Side-chain changes in a minibinder for V-type ATPase subunit F

The target is V-type H+-transporting ATPase subunit F (ATPVF, ntpF): MRIVAIGSRVFTTSFQLGGVEGLKVDISLEALTEINKLIEKNDVGLILLSDDIAKDIQKKLIEIRAKTPIPLIFELPTPGSKKKKIDYRALFNQSLGV

The starting binder is a 68-residue helical protein: DFKELLKEKQKIAKKKIKQSSNEEEKWLAAYSPLGIFLKDIFENVDDPEERMELIIEVIEDMPDVLLN

The two are predicted to dock like this:
């Protein structure tokens, strides 16, 4: 299974230097489209989503997480943003069939 | 093992972030090592639960580095 980073050019470039595939998006709707494509391919285990993109699609992310346990979607902070308190352990336990 | 290696890499990233003069360098210093660790976990840890525990630990530790 693969790891895919979705975000701005700087976000994706940072992960590409570490060997993680990057998908550059300019707006949150593009990110949602790419996430749905990755779910359909069923070869991705983890999506790293930049916080500035994620903030505009939070309701849809909640729906996706409840419906599709894999890939897990982690939201990472951008420069100048504050860390969100997301309980990823609880999300992982939900994917195991709470 | 992974925890000790992770701590060392985070220490290096924190130093590079403090030395960085712009946002792009801070992003590269913080997230490039994270990508390496996540890829290593996926390639070497076969148990899905153990793999996920390590990923959560790595990600929850890395955001603190960005805040400093």
């Amino acid at each position: 299974m693969r790891i895919v980073a979705i975000g701005s050019r700087v976000f994706t470039t940072s992960f590409q230097l570490g060997g993680v595939e990057g998908l550059k998006v300019d707006i949150s709707l593009e990110a949602l489209t790419e996430i749905n494509k990755l779910i359909e391919k069923n070869d991705v285990g983890l999506i790293l989503l930049s916080d500035d993109i994620a903030k505009d699609i939070q309701k849809k992310l909640i729906e996706i997480r409840a419906k599709t346990p894999i890939p897990l979607i982690f939201e990472l902070p951008t420069p100048g943003s504050k860390k969100k308190k997301i309980d990823y352990r609880a999300l992982f336990n939900q994917s195991l069939g709470v | 093992d992974f925890k000790e290696l992770l701590k060392e890499k985070q220490k290096i990233a924190k130093k590079k972030i403090k030395q960085s003069s712009n946002e792009e360098e801070k992003w590269l210093a913080a997230y490039s090592p994270l990508g390496i660790f996540l890829k290593d976990i996926f390639e070497n840890v076969d148990d899905p639960e153990e793999r996920m525990e390590l990923i959560i630990e790595v990600i929850e530790d890395m955001p603190d580095v960005l805040l400093n």

The site is largely hydrophobic. Binder helix 2 runs past target V10, F11, S14, F15, G18 and G19 and reaches the strand residues I3, L46 and L48. Helix 3 covers target F74, Y88, R89 and F92, and both helices touch the target loop from P77 to K83. All the complexes here are models, and every binding outcome is predicted from them, not measured. Each design is compared with the parent sequence, meaning the best one so far. Substitutions always refer to the binder.

The first design makes P63V and L67I in helix 3. P63 has no lasting contact, while L67 rests against target K83. Predicted binding is improved. V63 now meets target P77 and I67 stays on K83, although the binder's polar bonds to K83 disappear. Valine may help by adding a nonpolar contact and restoring the backbone NH that proline lacks, but the two changes are not separated. This becomes the parent sequence.

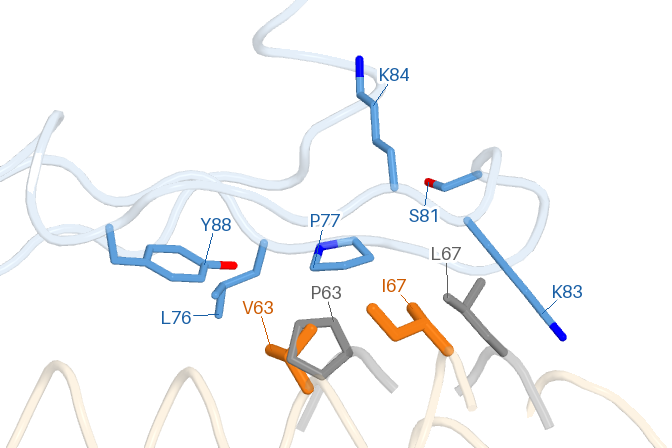
L67I and P63V near target P77 and K83, with old side chains gray, new ones orange and target residues blue. Only one of the repeated predictions is pictured each time, with dashes for its possible hydrogen bonds; the text counts only contacts that most of the models share.

Next come E24D, K39M, I55F and I59P. E24 forms a salt bridge with target R9, K39 hydrogen-bonds to the target G19 backbone, I55 touches target L46 and F74, and I59 touches target F74 and Y88. The modelled interaction gets weaker. Both polar bonds go, F55 trades F74 for target I3, and P59 loses Y88. A proline inside helix 3 and crowding by phenylalanine are both plausible causes.

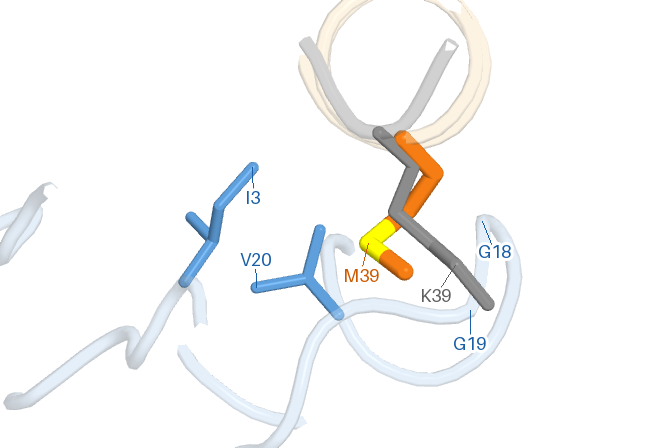
K39M beside target I3, G18, G19 and V20.

Another design combines L28Q, L38D, E53M and I67L. On the target, L28 covers T13, S14 and L17, L38 meets L48, E53 pairs with R89, and I67 lies on K83. The set is predicted to be harmful. Q28 keeps only S14, D38 merely grazes target G19, and M53 exchanges the salt bridge for nonpolar contact. I suspect the aspartate most, since a charge is costly on a leucine-lined surface.

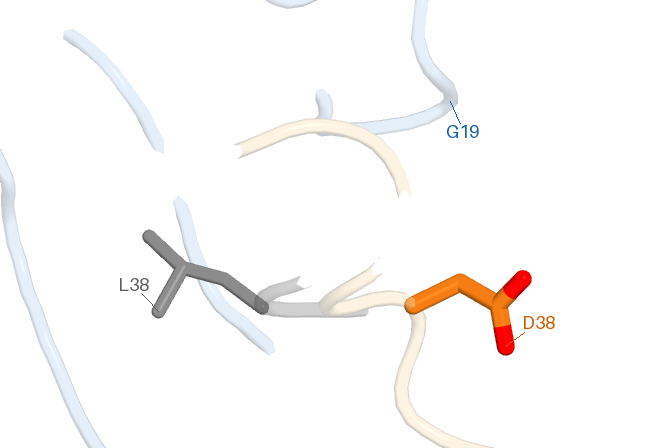
L38D near target G19, with the old binder superimposed on the new pose.

I36Y and I67Q replace the isoleucines lying against target G18 and K83, respectively. Predicted binding is essentially unchanged. Y36 only brushes G18, while Q67 reaches target P77 and makes a backbone hydrogen bond with K83. Neither position seems to require isoleucine, and the parent sequence stays.

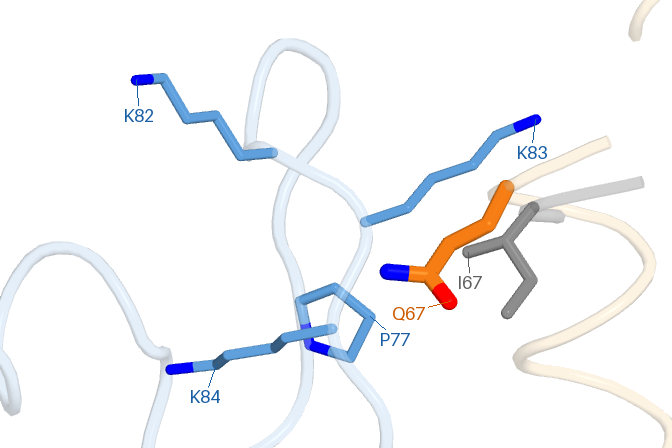
I67Q among target P77, K82, K83 and K84.

With E53R and I67T, the residues replaced are the salt-bridge partner of target R89 and, again, the neighbor of target K83. The pair is predicted to be harmless, with no real gain. R53 hardly reaches R89, and T67 still touches K83. The bridge probably contributes little, as is common for ion pairs open to water.

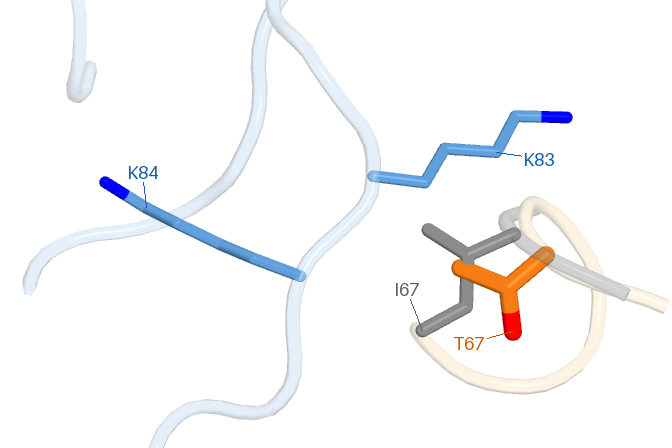
I67T next to target K83 and K84.

S32N and G35A alter two small residues in helix 2. S32 skims target S14, L17 and G18, and G35 skims target F15, G18 and V20. The prediction stays about level. N32 remains peripheral and A35 makes firmer contact with the same neighbors, but binder L38 loses target L48. There appears to be room for a methyl group, without a net benefit.

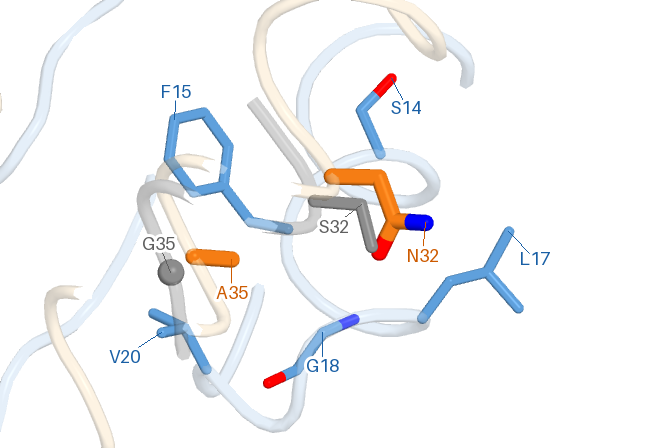
G35A and S32N facing target S14, F15, L17, G18 and V20.

The following design carries E23T, Y31Q, L34V and F42Y. E23 touches target P79, L34 touches target F15, and F42 covers target I3, G45 and L46. Y31 sits among target F11, F15 and L76 and hydrogen-bonds to the backbone of P77. It comes out far behind in the prediction. The binder shifts, T23 loses contact, and Q31 bonds to target S14 while giving up F11, L76 and P77. Losing the ring from that hydrophobic pocket is a likely cause, though the other changes may add to it.

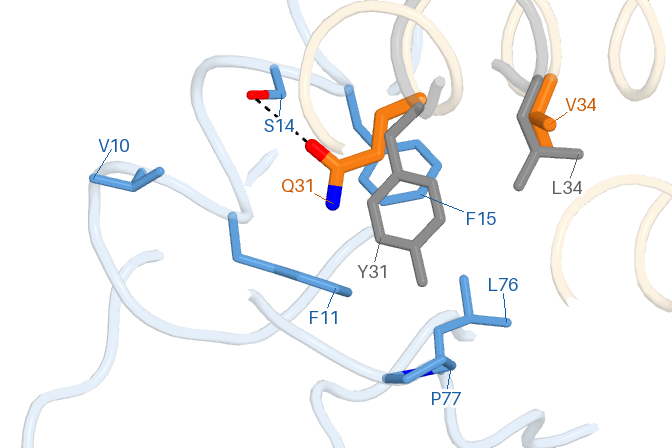
Y31Q and L34V with target V10, F11, S14, F15, L76 and P77.

W27M is then paired with I67Q. W27 lies along target P77, T78 and P79, and I67 is on target K83. The modelled interaction gets stronger. M27 keeps T78 and P79 and also reaches target V10 and F11, Q67 adds P77, and binder L66 settles against T78 and P79. Since I67Q was part of a neutral design earlier, a better fit of flexible methionine is the tempting explanation, though it is not tested alone. Both enter the parent sequence.

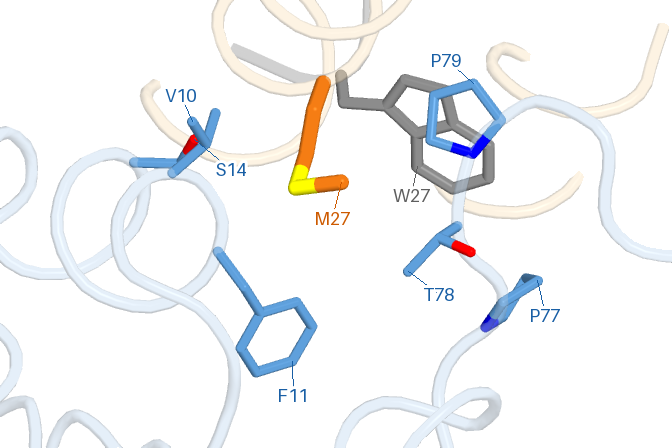
W27M between target V10, F11 and S14 and the P77 to P79 loop.

M27L and I56R follow. M27 spans target V10, F11, T78 and P79, while I56 touches target F74, Y88, R89 and F92. Predicted binding is reduced. L27 retains only V10 and P79, and R56 loses F74 and Y88 while bringing a positive charge close to R89. Either leucine's shorter reach or a charge in the aromatic patch could account for it.

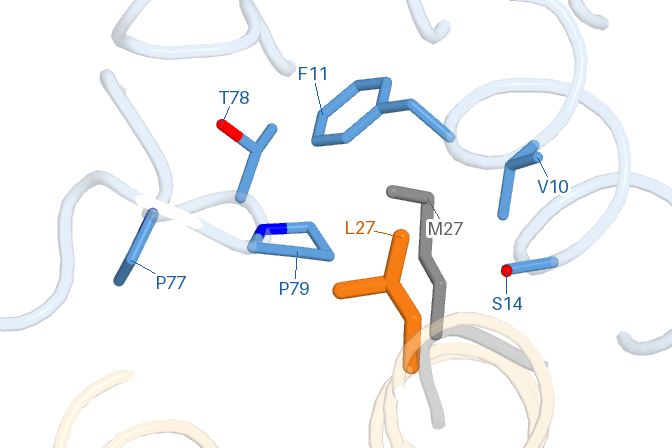
M27L with target V10, F11, S14, P77, T78 and P79.

E23A and Y31I change the residue on target P79 and the tyrosine that links target F11, F15, L76 and the P77 backbone. The pair is predicted to be very harmful. A23 scarcely touches P79, and I31 keeps the two phenylalanines but loses L76 and the hydrogen bond. Hydrophobicity alone seems insufficient at 31, although both designs that replace this tyrosine also weaken the contact at 23.

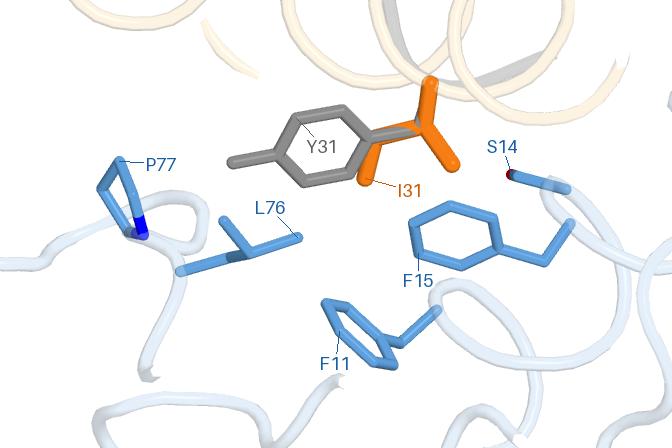
Y31I against target F11, S14, F15, L76 and P77.

The next substitutions are E23P, I36K, K39R and E60D. On the target, E23 contacts P79, I36 contacts G18 and K39 contacts G19, while E60 just brushes Y88. This design comes out ahead in the prediction. P23 and K36 keep their partners, D60 has none, and R39 hydrogen-bonds to the G18 backbone while lying over G19 and V20. Arginine may suit the exposed carbonyls where the target helix ends, and proline may steady the start of binder helix 2. All four are carried forward, with the credit unresolved.

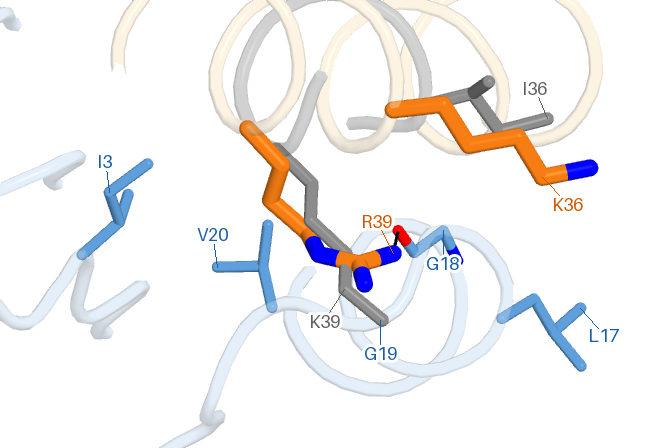
K39R and I36K near target I3, L17, G18, G19 and V20.

In E24K, L28F, S32M and E53K, the outgoing E24 touches target V10, L28 touches target S14, S32 shares a backbone hydrogen bond with S14, and E53 pairs with target R89. Predicted binding drops. K24 stays on V10, and F28 and M32 reach target L17, but the S14 bond and the salt bridge are gone. Because arginine was tolerated at 53, extra bulk on helix 2 or a lysine near target R9 seems the likelier problem.

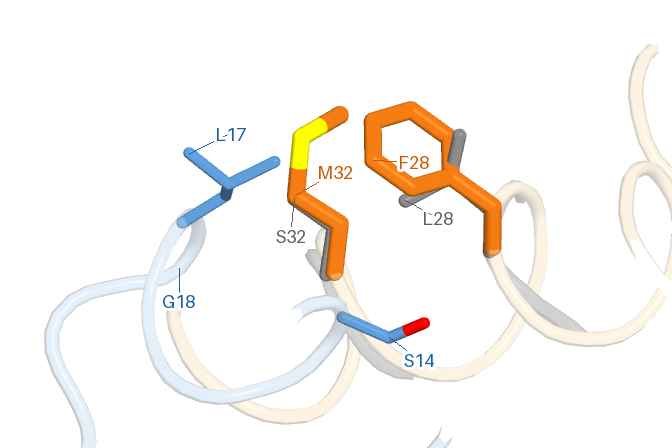
S32M and L28F beside target S14, L17 and G18.

E49L and M52A act on helix 3, where E49 touches target F92 and M52 covers target L72, F74 and F92. The modelled interaction holds roughly steady. L49 extends to target L96, whereas A52 keeps only F92. A gain may be offsetting a loss, or neither position may matter much.

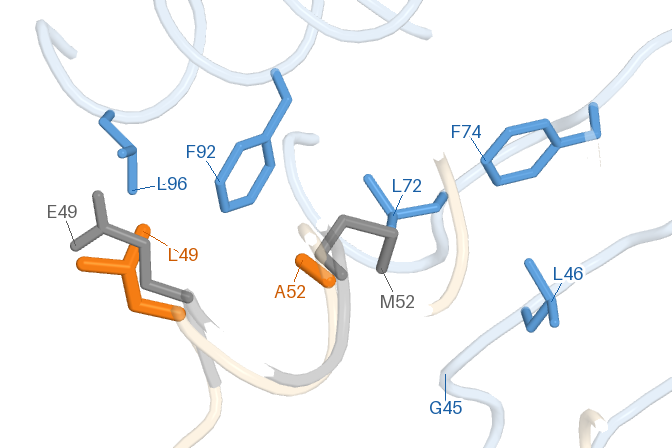
M52A and E49L with target G45, L46, L72, F74, F92 and L96.

Then come L28I, P33L, R39K and F42M. L28 meets target S14, P33 has no lasting contact, R39 bonds to the target G18 backbone, and F42 covers target M1, I3, G45 and L46. The design falls behind in the prediction. I28 moves to target V10, L33 still has no partner, K39 bonds to target G19 instead, and M42 loses G45 and L46. Poorer coverage of the strands without the flat ring is one reasonable explanation.

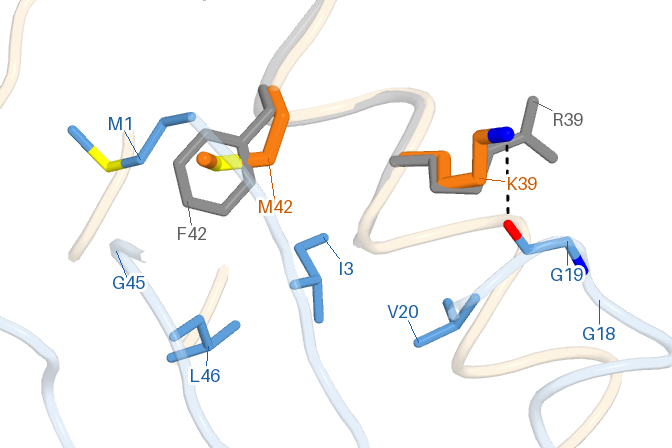
R39K and F42M near target M1, I3, G18, G19, V20, G45 and L46.

I12L, in helix 1 away from the interface, is combined with P23E, K36I and R39K. These three restore the starting residues at positions touching target P79, G18, and G18 through V20, respectively. Predicted binding is sharply reduced. E23 and I36 keep the same partners, while K39 bonds to target G19 and loses V20, and binder L38 loses target L46. This supports keeping P23, K36 and R39 together, but the contacts hardly explain so large a drop, and I12L could affect the fold.

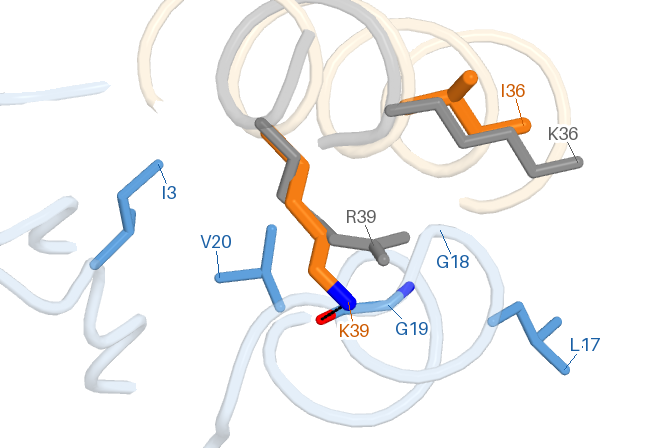
R39K and K36I alongside target I3, L17, G18, G19 and V20.

S32A, L38D, E49H and E53D make up another design. S32 has its backbone bond with target S14, L38 lies on target L46 and L48, E49 touches target F92, and E53 pairs with target R89. The modelled interaction gets much weaker. D53 preserves the salt bridge and H49 adds target L96, but A32 loses its bond and D38 leaves both leucines. Both designs containing L38D lose ground, which suggests that this position needs a nonpolar side chain.

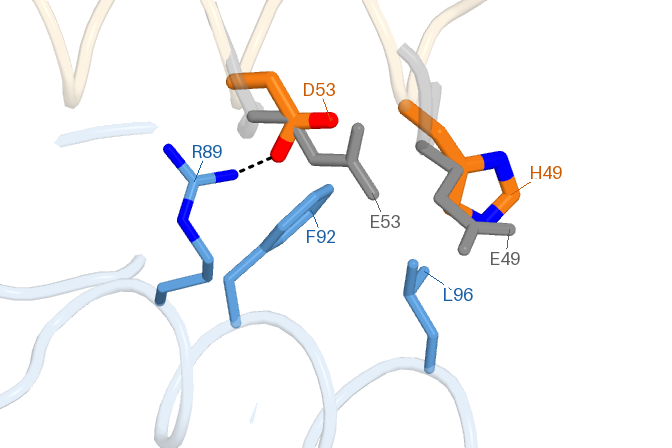
E49H and E53D facing target R89, F92 and L96.

E24G and L34V replace the residues touching target V10 and F15, respectively. The combination is predicted to be strongly harmful. G24 loses contact, and although V34 still meets F15, binder L38 comes off target L46. Glycine and valine both favor helices less than the residues they replace, so helix 2 may be seated less well. L34V was also present in an earlier large drop, but is never isolated.

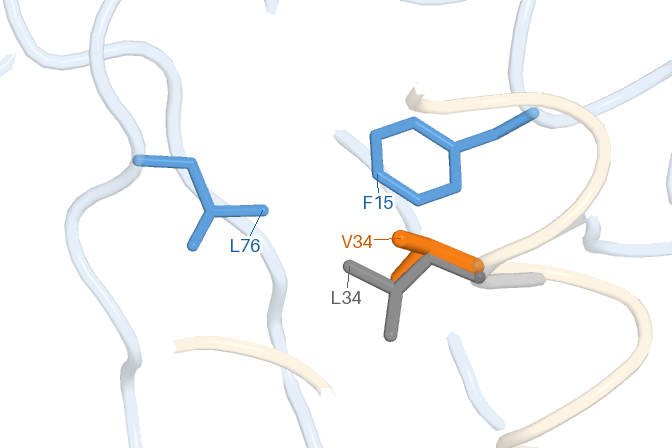
L34V next to target F15 and L76.

K36R and P48I change a residue lying on target G18 and one that only grazes target F92. Predicted binding is about the same. Position 36 now makes a backbone hydrogen bond with G18, binder R39 switches its bond to target G19, and I48 stays marginal. The polar bonds seem simply to be redistributed, and the parent sequence is kept.

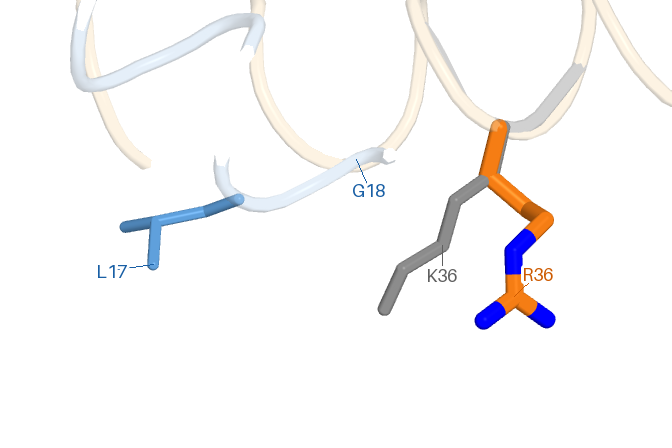
K36R beside target L17 and G18.

The best design overall carries E23P, W27M, I36K, K39R, E60D, P63V and L67Q. Its predicted binding is far better than that of the starting binder, and its interface is modelled with confidence: DFKELLKEKQKIAKKKIKQSSNPEEKMLAAYSPLGKFLRDIFENVDDPEERMELIIEVIDDMVDVLQN

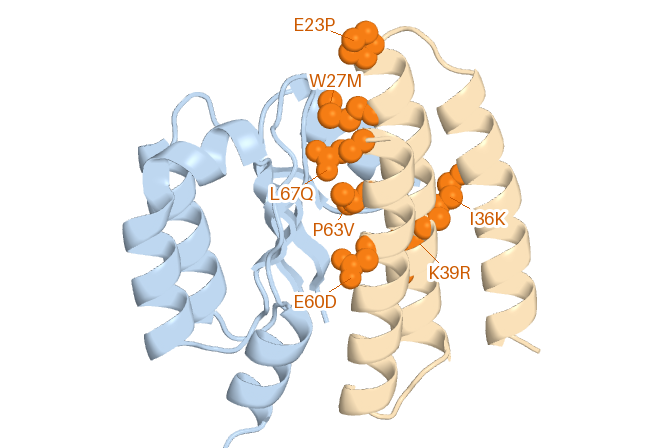
The whole final complex, with the target pale blue, the binder pale orange and side chains that differ from the start as orange spheres.

The predictions favor a continuous hydrophobic face on binder helix 2, with the caution that every design changes several residues together. That face has tyrosine at 31 to meet target F11, F15 and L76 and bond to the P77 backbone, and methionine at 27 to span target V10 through to P79. Leucines at 34 and 38 and phenylalanine at 42 continue it across target F15 and the strands. On helix 3, the favored designs keep isoleucines at 55, 56 and 59 over target F74 and valine at 63 against P77.

Around that core, the predictions favor P23, K36 and R39 as a group, with the basic side chains by target G18 and G19, and they keep E24 on target V10. Binder positions 49, 52, 53 and 67 look more forgiving, and the salt bridge to target R89 appears optional. The changes to avoid are those seen in designs with weaker predicted binding: charges at 38 or 56, loss of the aromatic ring at 31 or 42, bulky residues at 28 and 32 together, and G24, V34 or P59 in the binding helices.